Q: The target is a DUF1330 domain-containing protein from Pseudomonadota, with the sequence: MSDKVYVIANFEISNSEEFRNYEKGFFGILKKHGGEFITFDDTPEKIEGEELKGRVAMWTFNSKNEFDSWYNDEEYQKLSKDHRHPNSVMHNLSVIKSLG

The starting minibinder is: SLFENLTEEEKEEVAKIEEEAIEKLVEKYGLDREDAKAIVDLVVDMLERKDGLLDVEKLEKILDRIYKRDSELSPDERWNAGLKMVIFVENML

Predicted structure:
């Protein structure tokens, strides 16, 4: 039985050079909360349905509690406020449960 | 692992290998030095939990596979290839 959760994000990057400052800080904070990055794709291929806009990224945590600790981390929120929010448009950020 | 408790000589050798990796990313793969250092730092952080020493030859093999598929890269694409390498190293651990 797994408590693991998956995080799916779809967002457009408007200033890629400045967005790198978010990317440079992202992995360390992710690791602090036991998160693992899975993949990202800047050009997802639509097969059916509505087209995604921009990057799709996926990462995971061992549980919803670790996701909450990461998302509410003051260091993460500062990184996000300083570098992600002004340089991107978030279209979807969702937490997905594993099969129980 | 054999390298969990590094001597001062081993720490100096690790620092030299890190500098070598940075220079390789700049010279062979065209990254800005600041970006190259950021990528190497991320890889080192991933390796520290697994008693991993930075192995420039292994990193070069990974990058050669990535760059062979994307032969003409913009600065953003070069940065993204570096991030893919970091993720690939993480997945190997």
């Amino acid at each position: 039985m797994s408590d693991k959760v998956y995080v799916i994000a779809n967002f457009e990057i408007s200033n890629s050079e400045e967005f790198r400052n978010y990317e440079k800080g992202f992995f360390g904070i992710l690791k602090k909360h036991g998160g693992e990055f899975i993949t990202f794709d800047d050009t997802p291929e639509k097969i059916e349905g509505e087209e995604l806009k921009g990057r799709v990224a996926m990462w995971t945590f061992n549980s919803k509690n670790e996701f909450d600790s990461w998302y509410n981390d003051e260091e993460y929120q500062k990184l996000s406020k300083d570098h992600r929010h002004p340089n991107s448009v978030m279209h979807n950020l969702s937490v997905i449960k594993s099969l129980g | 692992s054999l390298f969990e408790n590094l001597t001062e000589e081993e720490k100096e050798e690790v620092a030299k290998i890190e500098e070598e990796a940075i220079e390789k990313l700049v010279e062979k793969y065209g990254l800005d030095r600041e970006d190259a250092k950021a990528i190497v730092d991320l890889v080192v952080d991933m390796l520290e939990r697994k008693d991993g020493l930075l192995d420039v030859e292994k990193l070069e093999k990974i990058l050669d596979r990535i760059y062979k598929r994307d032969s003409e890269l913009s600065p953003d694409e070069r940065w993204n290839a570096g991030l893919k390498m970091v993720i690939f190293v993480e997945n190997m651990l």

A: All structures here, and all verdicts on whether a change strengthens, weakens or maintains binding, come from computation rather than measurement.

Q: The first mutation is L to D at position 83, in the binder's fourth helix, where leucine packs against the target's E23 and F40. Is binding preserved?

A: No, predicted binding is greatly reduced, and the mutant cannot be placed reliably on the target. Aspartate probably suits neither neighbor, offering little to an aromatic ring and bringing negative charge near a glutamate. The starting sequence remains the working design.

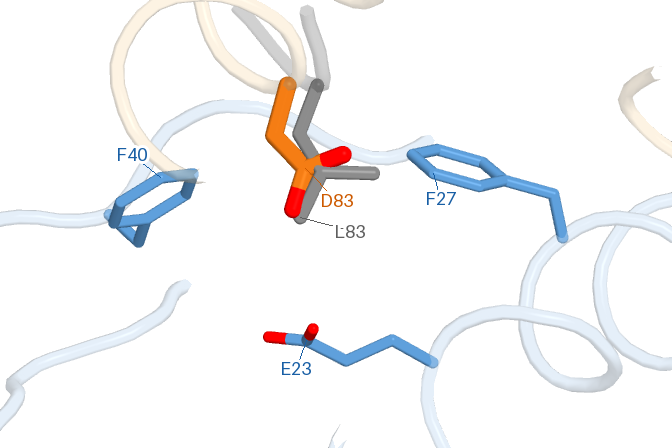
L83D near the target's E23, F27 and F40, with the old side chain gray, the new one orange and target residues blue. The close-ups each come from a single predicted structure, whose polar contacts are dashed; a bond that most other predictions lack is treated as absent in the text.

Q: In the same helix, N80 lies against the target's F40 and hydrogen-bonds to its D42 and R55. How does N to I at position 80 change binding?

A: It boosts predicted binding, and this mutant becomes the working design. Isoleucine gives up both hydrogen bonds but still meets F40, plausibly as a better nonpolar partner. The pose also shifts, which may contribute. Binder L47, K50 and L53 now engage target K31, K32 and K24, respectively, while binder D35, A38 and M46 release target R20, K24 and K31.

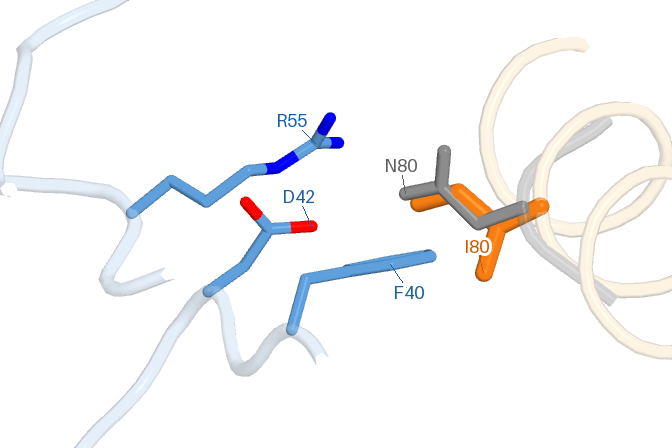
N80I with the target's F40, D42 and R55.

Q: V56, in the third helix, rests against the target's K24. Does V to I at position 56 compromise binding relative to the working design?

A: Yes, it is predicted to, so valine stays. Isoleucine touches the same lysine, and the contacts do not explain the loss.

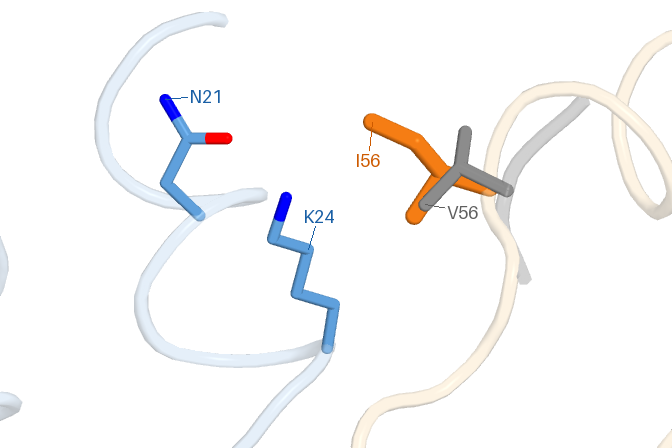
V56I beside the target's N21 and K24.

Q: The binder's loop residue L53 also leans on target K24. Does L to S at position 53 raise, lower or preserve binding?

A: It lowers predicted binding sharply, so leucine is kept. Serine only grazes target G28, and the binder moves. Its W79 gains contact with target K24, and its L83 and K84 with F40, but its M46, L47 and K50 lose target F27, K31 and K32. In this design, the leucine may help hold the pose.

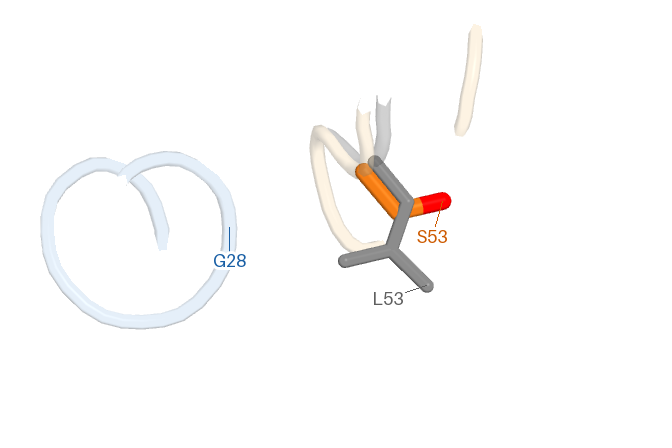
L53S near the target's G28, with the old binder laid onto the new pose.

Q: The next mutant pairs W to E at position 79 with N to R at position 91, both in the fourth helix. W79 packs against target R20 and hydrogen-bonds to E23, while N91 hydrogen-bonds to the backbone of target F37. Does binding survive?

A: No, predicted binding falls steeply, with no dependable pose, and neither mutation is kept. Glutamate removes a broad ring and may repel target E23, while arginine may be too long for the backbone bond. Either could be responsible.

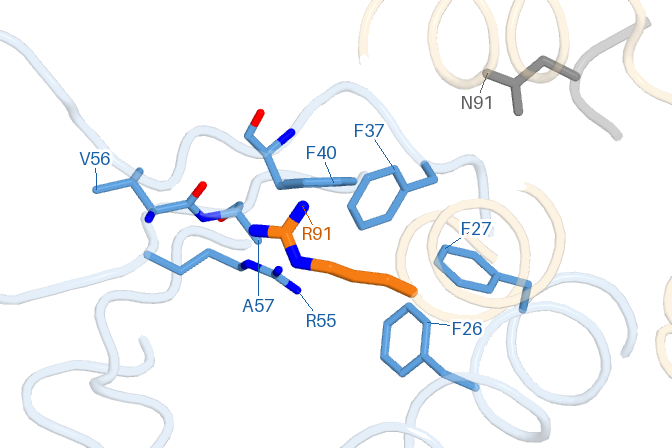
N91R laid onto the earlier design's pose, among target residues including F27, F37, F40 and R55.

Q: L47, in the second helix, sits against the target's K31. What does L to W at position 47 do to binding?

A: It severely erodes predicted binding and is dropped. Tryptophan still reaches K31, and binder K84 picks up target F40. However, binder M46 loses target F27, and binder K50 and E90 lose backbone hydrogen bonds with target K32 and K31. The bulky ring probably pushes its neighbors out of place.

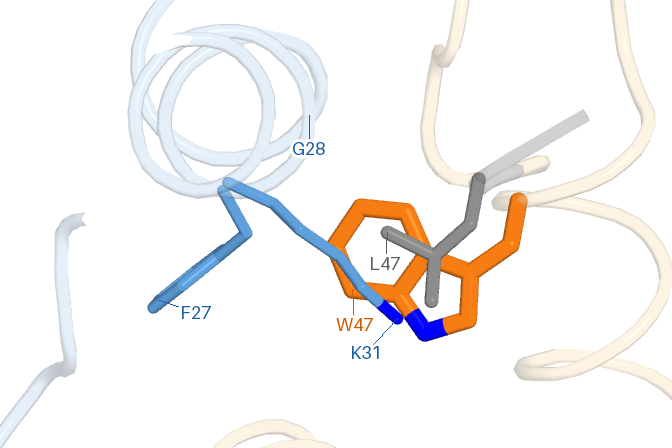
L47W with the target's F27, G28 and K31.

Q: Now take K to E at position 50 with E to S at position 90. K50, in the loop, makes a backbone hydrogen bond with target K32. E90, in the fourth helix, makes one with target K31 and packs against F27 and K31. Is binding compromised?

A: Yes, the prediction is weaker, and the working design is unchanged. E50 merely brushes target E75, a like charge, while S90 keeps the backbone bond without the packing. Both changes could matter, and this mutant cannot separate them.

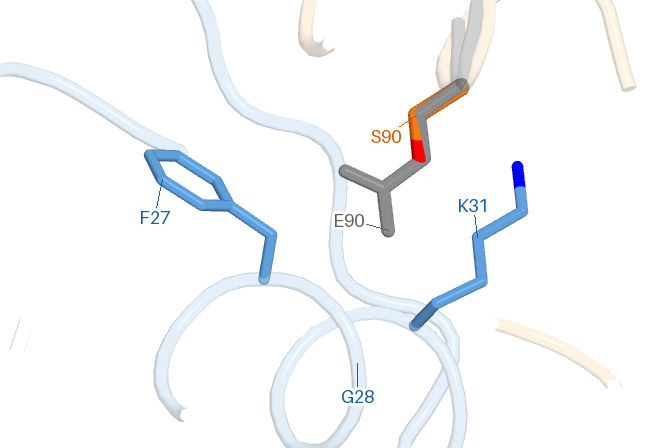
E90S beside the target's F27, G28 and K31.

Q: Does E to V at position 90 alone, replacing that glutamate against target F27 and K31, raise, lower or preserve binding?

A: It raises predicted binding, and V90 joins the working design. The backbone bond with K31 persists, and binder K84 gains contact with target F40. A compact nonpolar side chain may sit more comfortably near F27 than a charged one, though valine shows no clear new packing here.

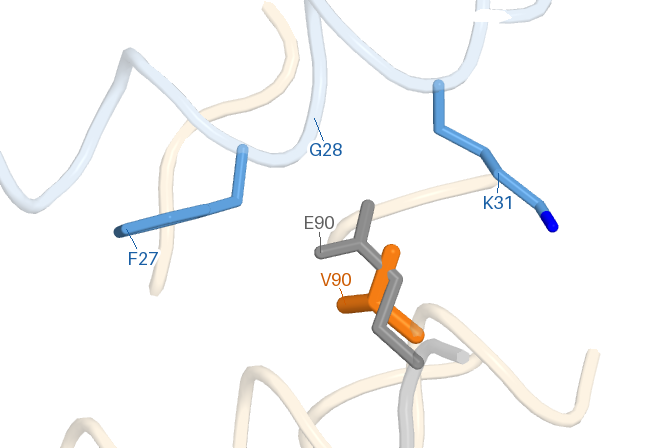
E90V beside the target's F27, G28 and K31.

Q: Two loop mutations come together: G to L at position 52 and L to M at position 54. G52 only skims target K24, G25, G28 and K32. L54 packs against K24 and shares a backbone-to-backbone hydrogen bond with it. Is binding preserved?

A: It is preserved and improved in the prediction, and both are carried forward. L52 packs against target G28 and K32, and M54 retains both interactions with K24, although binder K50 loses its bond to K32 and binder W79 its packing on target E23. Leucine plausibly covers the surface that the target's glycine leaves open, but neither mutation can be credited alone.

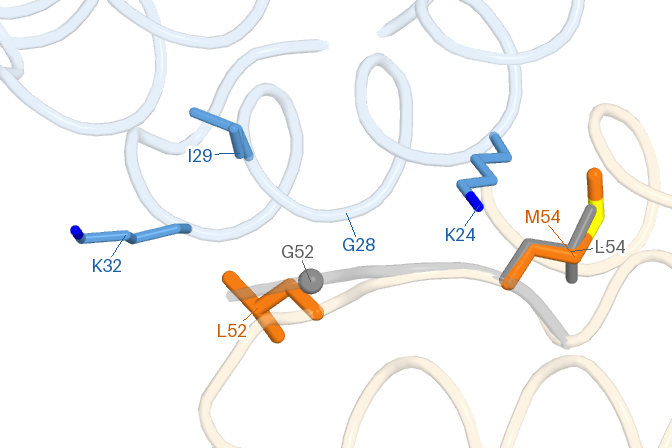
G52L and L54M with the target's K24, G28, I29 and K32.

Q: In the fourth helix, I87 contacts target F27, F37 and F40, and N91 bonds to the backbone of F37. How does I to L at position 87, with N to Q at position 91, change binding?

A: Predicted binding erodes badly, so both originals stay. L87 keeps F27 and F37 but loses F40, and Q91 rests on target E36 without the hydrogen bond. These swaps are chemically mild, which suggests that branching or length matters at one or both positions.

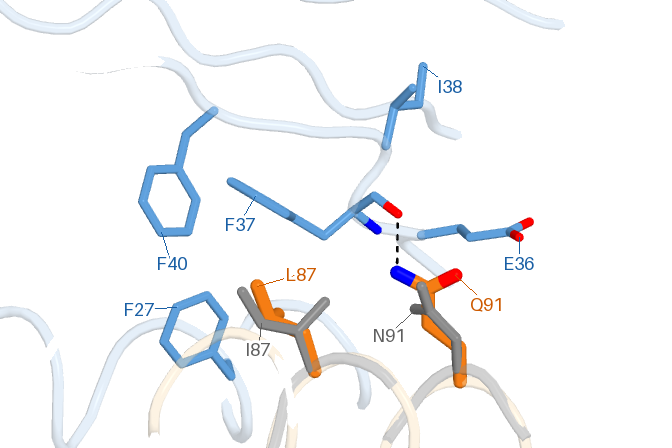
I87L and N91Q with the target's F27, E36, F37, I38 and F40.

Q: The binder's V40, in the second helix, has no lasting contact with the target. Does V to A at position 40 compromise binding?

A: Yes, heavily in the prediction, which yields no trustworthy pose. Valine is retained. Interface contacts cannot explain this, but the smaller alanine may weaken packing between the binder's own helices.

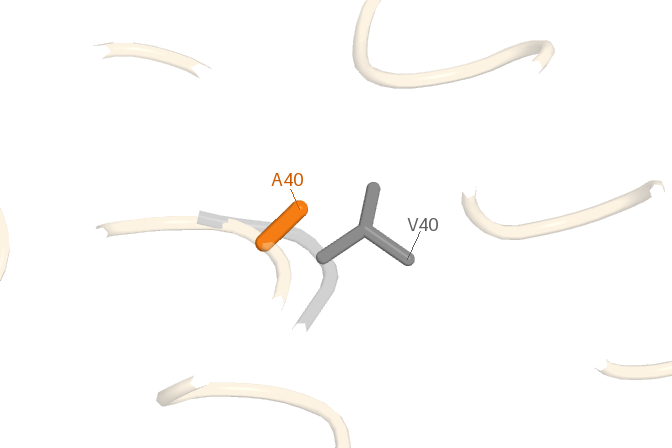
V40A laid onto the earlier design's pose, with no target residue close enough to draw.

Q: L to S at position 53 comes up again, now alongside L52, M54 and V90, with L53 still against target K24. Does it raise, lower or preserve binding?

A: This time it roughly preserves predicted binding, and the working design stays as it is. Serine makes only glancing contact with target K24 and G25. The intervening mutations, perhaps L52 especially, may secure the loop well enough to make L53 less necessary.

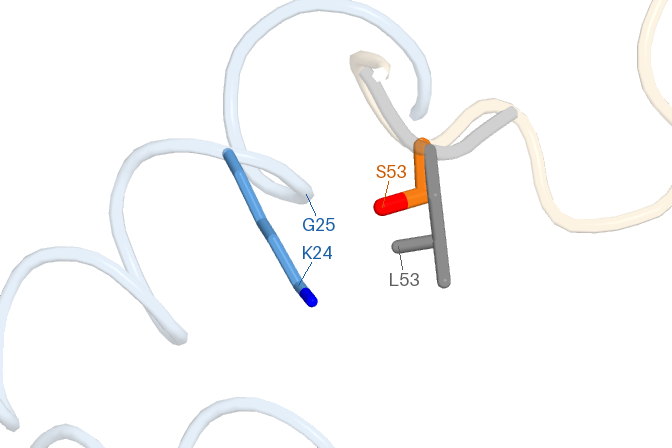
L53S beside the target's K24 and G25.

Q: Y29, in the binder's first helix, makes no consistent target contact. Is binding preserved with Y to F at position 29?

A: Yes, predicted binding is essentially preserved, and the mutation is not adopted. Phenylalanine makes no consistent contact either, so the hydroxyl seems to matter little.

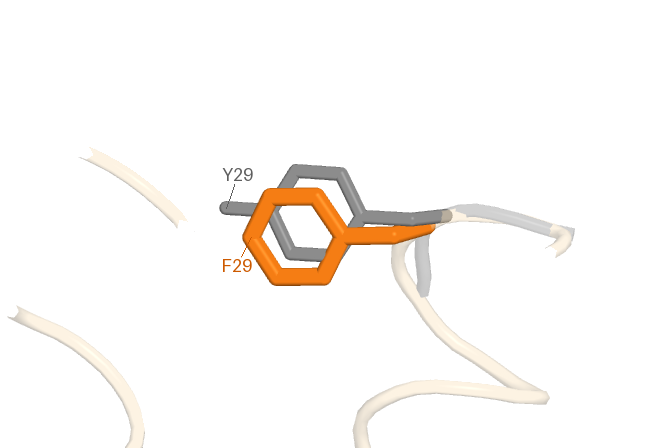
Y29F, with no target residue near enough to draw.

Q: How does L to W at position 53, replacing the leucine against target K24, change binding?

A: It erodes predicted binding drastically, so leucine remains. Tryptophan reaches target K24, G25 and L79, but the pose shifts. Since serine is tolerated in this same design, the likely problem is excess bulk, despite the wider contact.

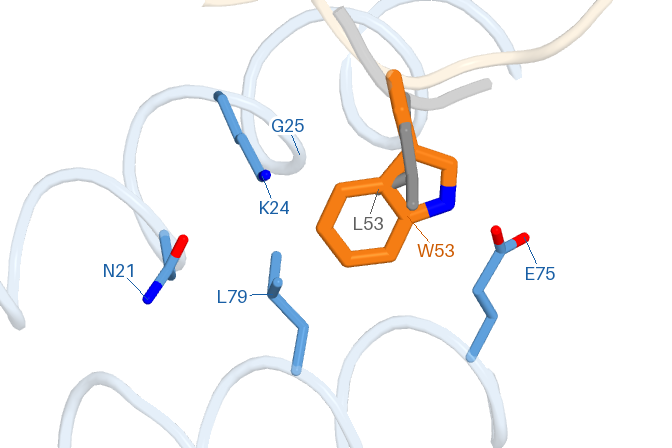
L53W among the target's N21, K24, G25, E75 and L79.

Q: Another mutant combines L to F at position 2 with L to Y at position 83. L2, in the binder's opening loop, touches target K31, and L83 now packs against target E23. Does the pair compromise binding?

A: Yes, the predicted loss is large, and neither is kept. F2 has no stable target contact. Y83 spreads across target E23, F27 and F40, while binder L53 loses target K24. Tyrosine may wedge the surfaces apart, but the change at position 2 could also be responsible.

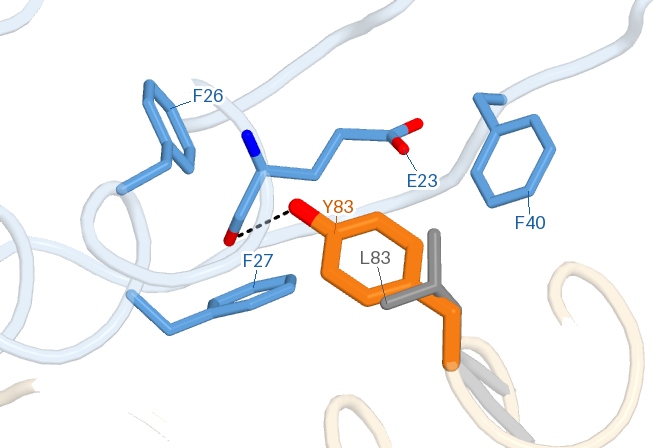
L83Y with the target's E23, F26, F27 and F40.

Q: Consider Y to F at position 29 with P to S at position 75. Y29 has no regular target contact, and P75, in the fourth helix, just grazes target R20. Does this raise, lower or preserve binding?

A: It preserves predicted binding, more or less, and the working design stands. F29 again makes no lasting contact. S75 forms hydrogen bonds with R20, one involving backbone, but these may do little more than replace bonds to water.

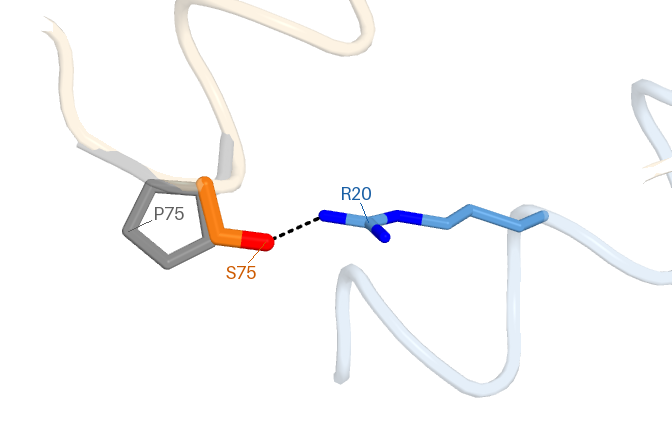
P75S beside the target's R20.

Q: Which design comes out best overall?

A: The one carrying N80I, E90V, G52L and L54M, which has a confidently modelled interface and is predicted to bind far better than the start: SLFENLTEEEKEEVAKIEEEAIEKLVEKYGLDREDAKAIVDLVVDMLERKDLLMDVEKLEKILDRIYKRDSELSPDERWIAGLKMVIFVVNML

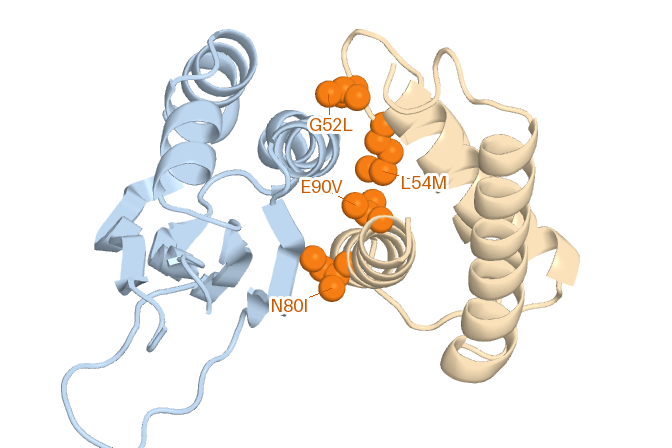
The final complex, with the target pale blue, the binder pale orange and side chains that differ from the start as orange spheres.

Q: What does this target want from a binder?

A: The predictions favor medium-sized nonpolar side chains along the binder's fourth helix: I80 against target F40, L83 against E23, I87 among F27, F37 and F40, and V90 against K31. Polar contacts accompany them, with binder D76 meeting target S16 and R20, E60 pairing with R20, W79 packing on R20 and bonding to E23, and N91 bonding to the backbone of F37.

They also favor aliphatic or methionine side chains along the target's helix: binder L53, M54 and V56 at K24, M46 and L52 at G28, L52 also at K32, and L2 and L47 at K31. Position 53 tolerates serine in the final design.

The predictions disfavor aspartate at binder position 83, tryptophan at 47 or 53, isoleucine at 56 and alanine at 40. Changes at 2, 50, 79, 87 and 91, along with tyrosine at 83 and serine at 90, fare poorly only as tested in pairs, so their individual costs are uncertain. Overall, a snug fit appears to count for more than added bulk or extra hydrogen bonds.